Researcher: How does a binder grip a surface that mixes oily helical side chains with charges and exposed backbone? The target is a bacterial F420-non-reducing hydrogenase iron-sulfur subunit D domain-containing protein.

Target: MKFNTVPKLTLFHCLNSFEEPSSPIDGCEVKTVRMACSSMTKDVHLLRAFEAGADAVLVLVCPGKSCRHAEGSLRASKRVDYVKTILDSIGMDGRRLNIFNTTAKDKGAITKIIQNTLLDLQTLGPNPALNHLN

Starting nanobody: QVQLVESGGGLVQAGDSLRLSCAASGLTISKSIVGWFRQAPGREREFVASIFGGTGRTYGTDSVKGRFAISRDNAKNTMYLQMNSLKPEDTAVYYCAAVDFLEGDSIKLYWGQGTQVTVSS

Backbone model:
Amino acid sequence: MKFNTVPKLTLFHCLNSFEEPSSPIDGCEVKTVRMACSSMTKDVHLLRAFEAGADAVLVLVCPGKSCRHAEGSLRASKRVDYVKTILDSIGMDGRRLNIFNTTAKDKGAITKIIQNTLLDLQTLGPNPALNHLN
Amino acid sequence: QVQLVESGGGLVQAGDSLRLSCAASGLTISKSIVGWFRQAPGREREFVASIFGGTGRTYGTDSVKGRFAISRDNAKNTMYLQMNSLKPEDTAVYYCAAVDFLEGDSIKLYWGQGTQVTVSS
Repeated sequence: MKFNTVPKLTLFHCLNSFEEPSSPIDGCEVKTVRMACSSMTKDVHLLRAFEAGADAVLVLVCPGKSCRHAEGSLRASKRVDYVKTILDSIGMDGRRLNIFNTTAKDKGAITKIIQNTLLDLQTLGPNPALNHLN
Repeated sequence: QVQLVESGGGLVQAGDSLRLSCAASGLTISKSIVGWFRQAPGREREFVASIFGGTGRTYGTDSVKGRFAISRDNAKNTMYLQMNSLKPEDTAVYYCAAVDFLEGDSIKLYWGQGTQVTVSS
């Protein structure tokens, strides 16, 4: 399956992990979901993004943020790992969902994360739910 | 407690049709992601088809497109897989699966016990 338009990415982030650019990002459409703490992104939020048509979902967690002391990032990673297994079980492939520790100041790292995601999507193709079976 | 009960499997000949049913209790299929998987002997379980409860979007693996259709009856809380033009390679145990959305924005995956479909040449 090939893309009819550019890939759609949904980014869950906080103020410290990502800063929205003033201009569009080349090669993709980015929807951002700003949260007080992106390590609190829940399973439902991630699955709803795919139901809405996201080709890939990124969770960007700042290293200095903690929802409950130092373990917030670890709990978020465990939730993402679980949702990856769900994505495999519903025919979407868990590689569409990833989590990273980022700071908004390091735009090079964020650019590389997005570029690597777009590379993965060349193999994965568009969200399969956009091409109905019936 | 959540239960998924498959029915409708059986022995048929190549070219025949079957309709599988998955009756759900303990969750509401119109608010769930529900789907079908199959496992042939000696092979890994593979995805067949799913339907999103919210949007009603359906999708499935390429090997079944044009032959299988997935649907639901919300009043009966039941999902169906219509299998047409069956081939011997469709022989497998077919499992119903559901992703339920729980309190606190968490999710849980449930599996049925499976129903055997055997397609003879």

Modeller: It has to cover the nonpolar parts without stranding polar groups away from water. Every structure and binding verdict here is computed, not measured.

Researcher: In the binder, Ile33 touches target Ile90, Tyr59 lies against target Ile90 to Met92, Ser106 grazes target Asp43, and Leu109 meets target Ile86 and Ser89. Which way does binding move with Ile33→Tyr/Tyr59→Leu/Ser106→Ala/Leu109→His?

Modeller: Sharply downward, in the prediction. No reliable pose emerges, and no single mutation can be blamed.

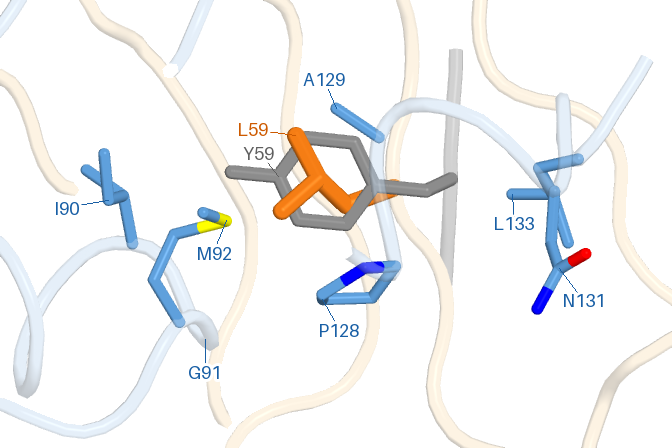
Tyr59→Leu near target Ile90, Met92 and Pro128, with the old side chain gray, the new orange and target residues blue. Dashes in these pictures mark polar contacts in a single prediction; only those that persist from model to model count as bonds in the text.

Researcher: Thr58 hydrogen-bonds to the backbone of target Leu133 and Asn134. Would Thr58→Ile/Leu109→Ile help or hurt?

Modeller: It is predicted to hurt badly. The binder's placement becomes uncertain, so contacts cannot explain why.

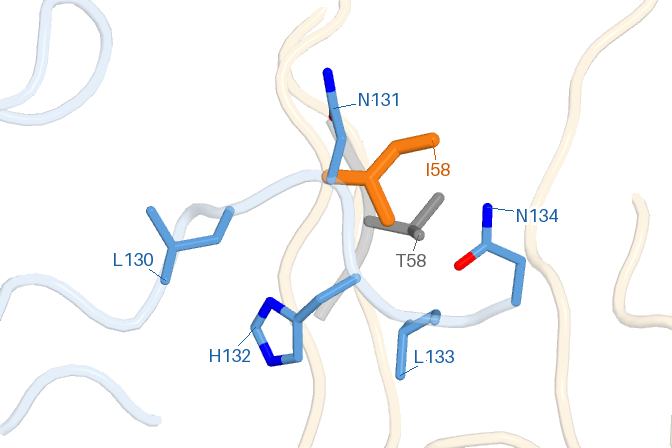
Thr58→Ile beside target Leu133 and Asn134.

Researcher: Val99 rests on target Ile86, and Lys108 skims target Tyr82. Characterise the effect of Val99→Leu/Lys108→Glu.

Modeller: Very unfavourable: predicted binding suffers, again without a dependable pose. Crowding or charge reversal might be responsible. The starting nanobody remains the best design so far.

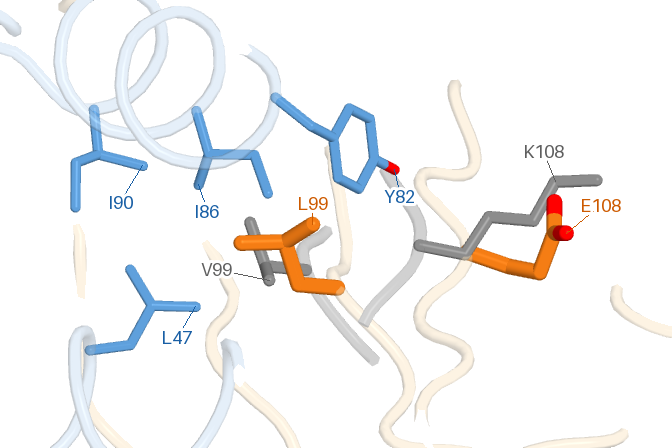
Val99→Leu/Lys108→Glu near target Tyr82 and Ile86.

Researcher: Phe101 touches target Val44 and Leu47, Asp105 pairs backbones with target Val44, and Ile107 contacts target Asp43, Leu47, Tyr82 and Ile86. True or false: Ile33→Phe/Phe101→Trp/Asp105→Lys/Ile107→Arg weakens binding.

Modeller: True, as modelled. Arg107 forms a salt bridge with target Asp43 and Trp101 hydrogen-bonds to target Glu51, but Lys105 finds no lasting partner and position 107 loses its nonpolar contacts. Those losses may outweigh the new bonds.

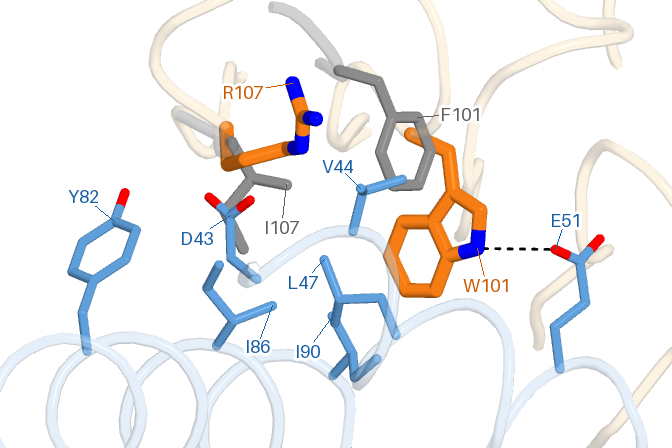
Ile107→Arg/Phe101→Trp near target Asp43, Leu47 and Glu51.

Researcher: Say the binder carries Thr58→Ala/Gly104→Asp, changing the threonine bonded to target Leu133 and Asn134 and a glycine brushing target Lys42. Gain, loss, or no real change?

Modeller: A predicted gain, and both mutations carry forward. Ala58 keeps only the backbone pairing with target Leu133, and Asp104 hardly reaches target Lys42. Charge attraction might contribute, but the contacts don't explain the gain.

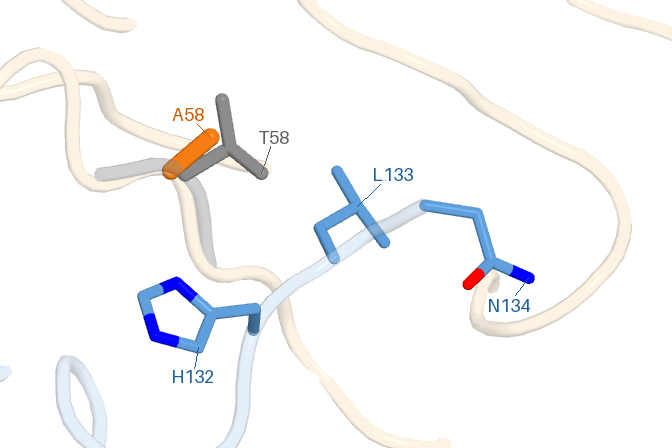
Thr58→Ala beside target His132, Leu133 and Asn134.

Researcher: Thr55 touches target Glu51 and bonds to it through backbone and side chain. Does Thr55→Ser improve or worsen binding?

Modeller: Neither; the prediction looks neutral, so Thr55 stays. Serine keeps the hydroxyl's bond, suggesting the methyl group matters little.

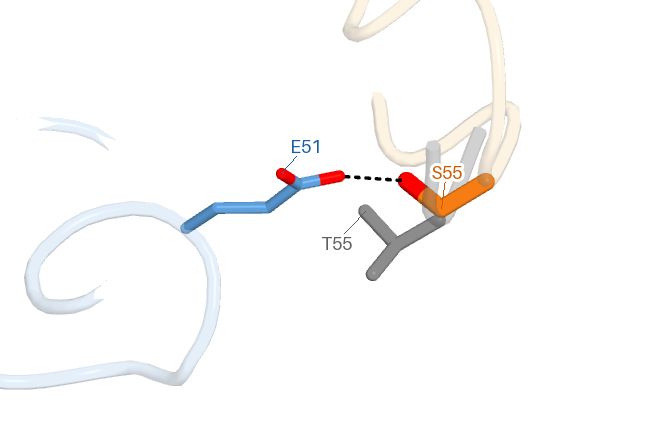
Thr55→Ser beside target Glu51.

Researcher: Tyr59 hydrogen-bonds to the backbone of target Ile90 and sits against target Ile90, Met92, Pro128 and Ala129. Where does binding go with Tyr59→Trp?

Modeller: Strongly upward in the prediction, making this the best design so far. Tryptophan keeps the same partners and the hydrogen bond. Its larger ring probably fills this nonpolar patch more fully, despite some contacts lost elsewhere.

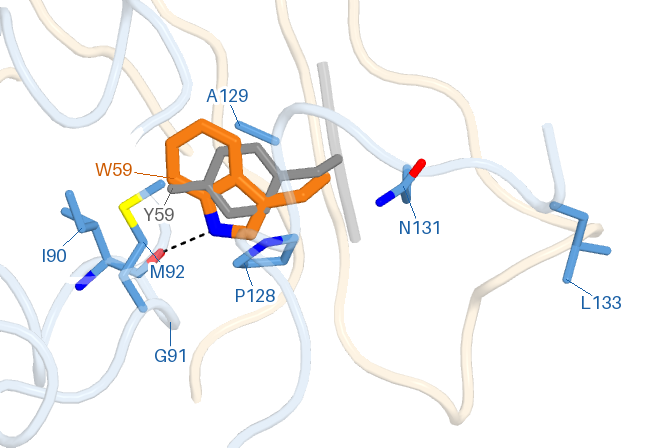
Tyr59→Trp against target Ile90, Met92, Pro128 and Ala129.

Researcher: Gly54 grazes target Glu51, Asp100 has no stable contact, Asp105 pairs backbones with target Asp43 and Val44, and Ile107 still reaches target Tyr82 and Ile86. Would Gly54→Arg/Asp100→Pro/Asp105→Gly/Ile107→Thr help or hurt?

Modeller: It is expected to help, and all four are kept. Arg54 makes a salt bridge with target Glu51, although near the like charge of target Arg48. Gly105 preserves the backbone pairing, and Thr107 retains target Asp43 and Leu47 only. Pro100 stays off the target but may stiffen the loop. This trial cannot divide the credit.

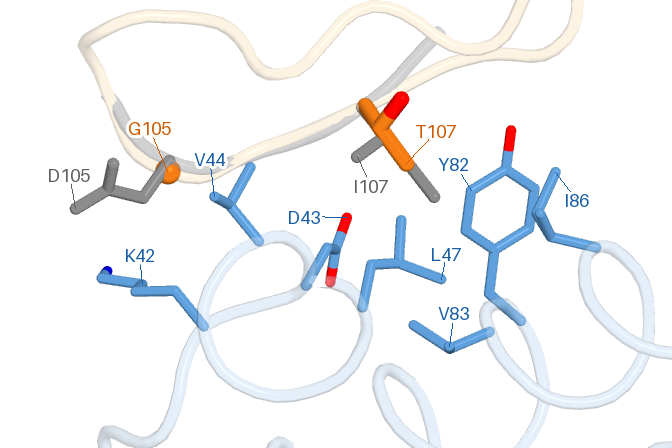
Ile107→Thr/Asp105→Gly near target Asp43, Val44 and Leu47.

Researcher: Phe101 now covers target Val44, Leu47 and Arg48. How would you characterise Phe101→Thr?

Modeller: Unfavourable: computed binding suffers. Threonine reaches only target Leu47, and Gly105 loses its backbone bonds. The ring probably both covers the helix and positions its own loop, CDR3.

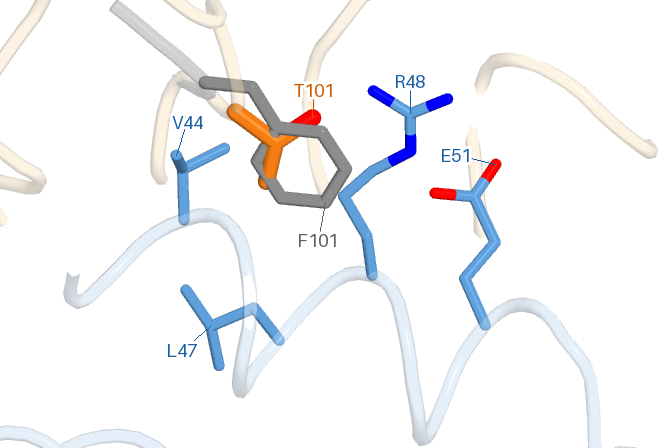
Phe101→Thr beside target Val44, Leu47 and Arg48.

Researcher: Ser50 hydrogen-bonds to the backbone of target Ile90. True or false: Ser50→Leu makes a weaker binder.

Modeller: False; predicted binding barely shifts, and Ser50 stays. Leucine exchanges the bond for nonpolar contact with target Ile90, while binder Ile33 loses its contacts, apparently an even trade.

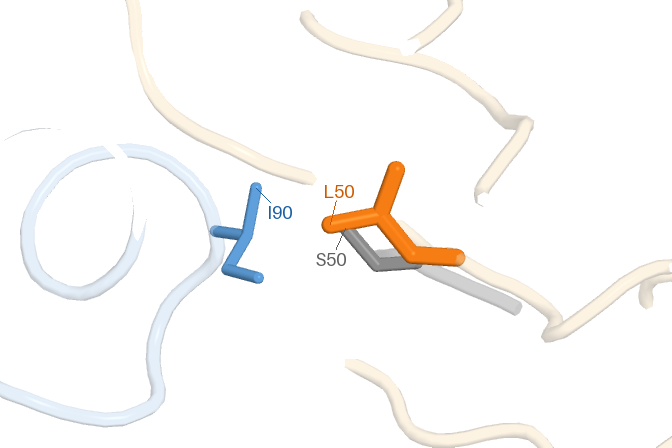
Ser50→Leu beside target Ile90.

Researcher: Suppose Trp59→Tyr restores the original ring on the patch around target Ile90 and Pro128. Gain, loss, or no real change?

Modeller: A modelled loss. Tyrosine keeps the hydrogen bond and even adds target Gly91, so how well the ring fits likely matters more than how many residues it touches.

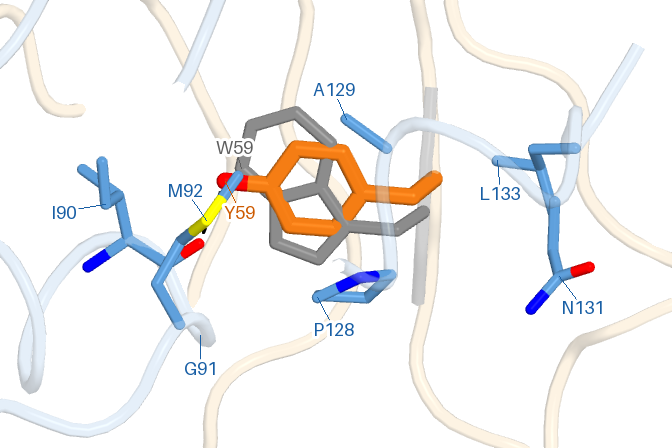
Trp59→Tyr against target Ile90, Gly91, Met92 and Pro128.

Researcher: Arg54 has its salt bridge to target Glu51. Can you tell me whether Arg54→Lys improves or worsens binding?

Modeller: Neither, by the prediction, so Arg54 remains. Lysine loses the bridge, but binder Thr55 and Arg57 regain hydrogen bonds to that glutamate, which may compensate.

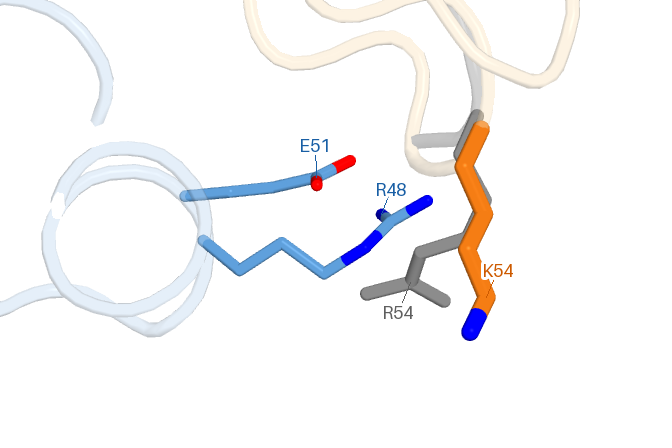
Arg54→Lys near target Arg48 and Glu51.

Researcher: Ser106 only brushes target Asp43 and Val44. Which direction does binding move with Ser106→Arg?

Modeller: Nowhere; predicted binding stays flat, and serine is retained. Arginine makes equally little contact, which probably explains why its bulk is tolerated.

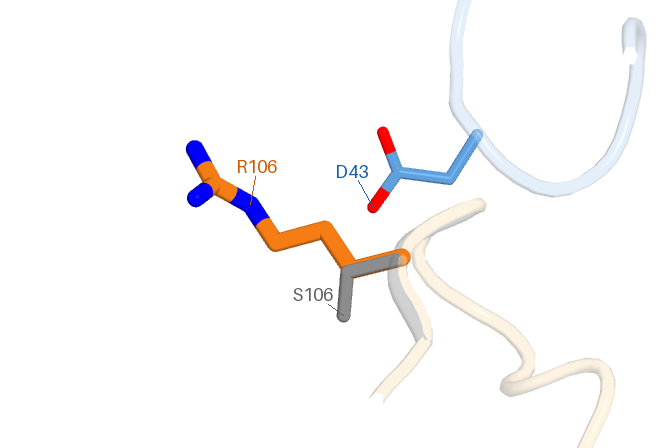
Ser106→Arg near target Asp43.

Researcher: Ile33 spans target Leu47 and Ile90, while Phe101, Gly105 and Thr107 hold the target helix from Asp43 to Arg48. Would Ile33→Val/Phe101→Val/Gly105→Asn/Thr107→Ser help or hurt?

Modeller: Hurt, as computed. Asn105 and Ser107 hydrogen-bond to target Asp43, but Val33 loses target Leu47, Val101 loses target Arg48, and the backbone pairing at 105 goes. The added polar bonds seem insufficient to repay that.

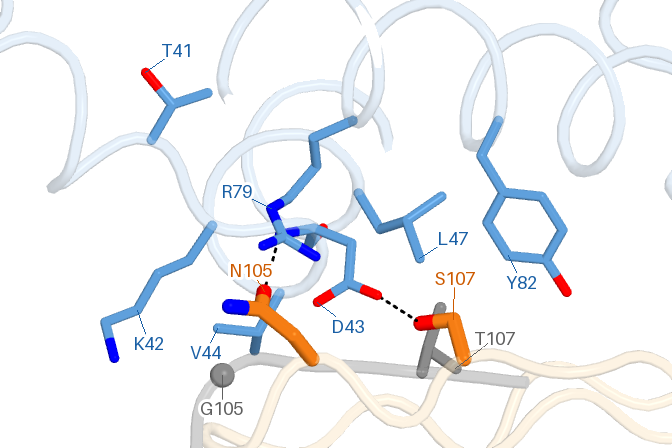
Thr107→Ser/Gly105→Asn near target Asp43, Arg79 and Tyr82.

Researcher: Characterise Phe101→Asn, which replaces the ring over target Val44, Leu47 and Arg48.

Modeller: Strongly unfavourable for predicted binding. Asparagine holds no steady contact, and Gly105 again loses its backbone bonds. A small amide presumably offers this oily surface even less than threonine, with its methyl group.

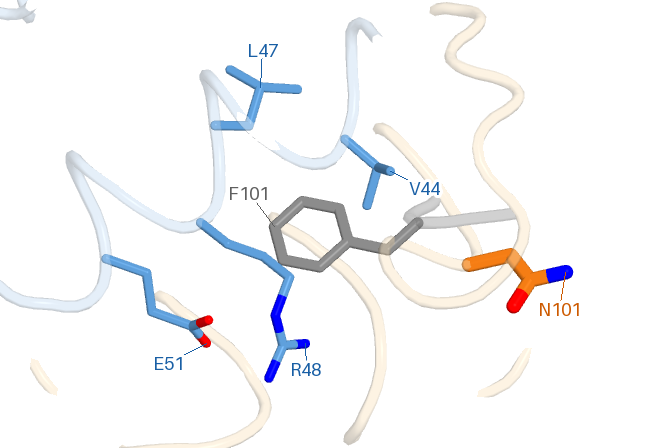
Phe101→Asn beside target Val44, Leu47 and Arg48.

Researcher: Ile33 and Phe101 both touch target Leu47. True or false: Ile33→Val/Phe101→His weakens binding.

Modeller: True, it is predicted to weaken. His101 touches target Val44 and hydrogen-bonds to target Arg48, and Val33 keeps target Ile90, but neither reaches target Leu47. That lost cover may be the cost, though either mutation could be responsible.

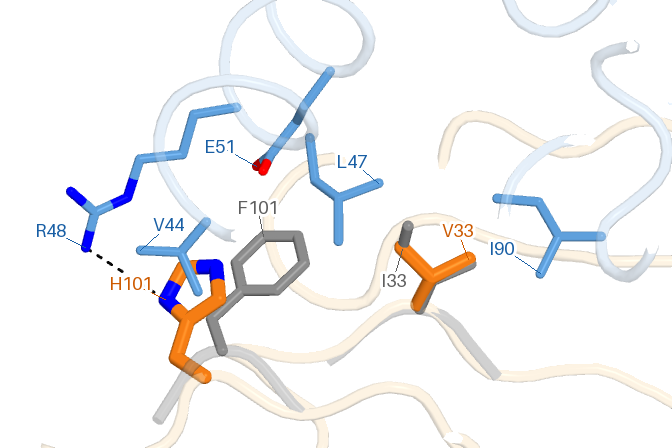
Phe101→His/Ile33→Val near target Val44, Leu47, Arg48 and Ile90.

Researcher: Which design is best overall?

Modeller: The one carrying Gly54→Arg/Thr58→Ala/Tyr59→Trp/Asp100→Pro/Gly104→Asp/Asp105→Gly/Ile107→Thr. It is predicted to bind far better than the start, with a confidently modelled interface.

Its sequence: QVQLVESGGGLVQAGDSLRLSCAASGLTISKSIVGWFRQAPGREREFVASIFGRTGRAWGTDSVKGRFAISRDNAKNTMYLQMNSLKPEDTAVYYCAAVPFLEDGSTKLYWGQGTQVTVSS

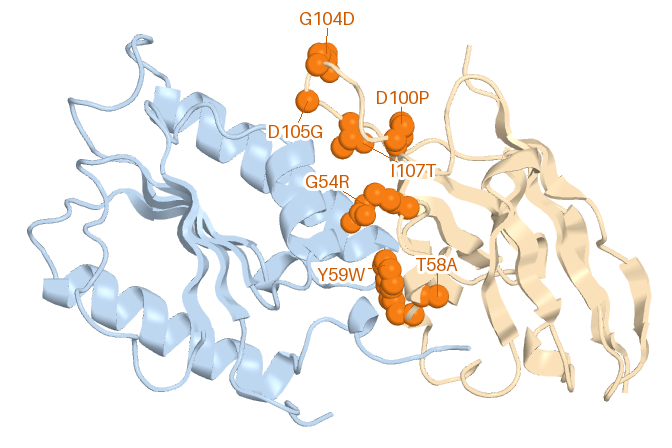
The final complex, with the target pale blue, the binder pale orange and side chains that differ from the start as orange spheres.

Researcher: What does this target want from a binder?

Modeller: The predictions favour two aromatic anchors. Tryptophan at binder position 59 covers target Ile90, Met92, Pro128 and Ala129, and beats tyrosine in both directions of the swap. Phenylalanine at 101 covers target Val44, Leu47 and Arg48.

Around them, the favoured design keeps nonpolar Ile33 and Val99 against the target helices, and backbone bonds from Gly105 and Thr107 around target Asp43, although none of these was changed alone. Target Glu51 appears content with either a salt bridge or hydrogen bonds, and binder positions 50, 54, 55 and 106 each tolerate an alternative.

The predictions argue against small or polar residues at 101, and against giving up cover of target Leu47 for extra polar bonds. Combinations that alter Val99 or Leu109 also fare very poorly, though the mutations responsible remain unidentified.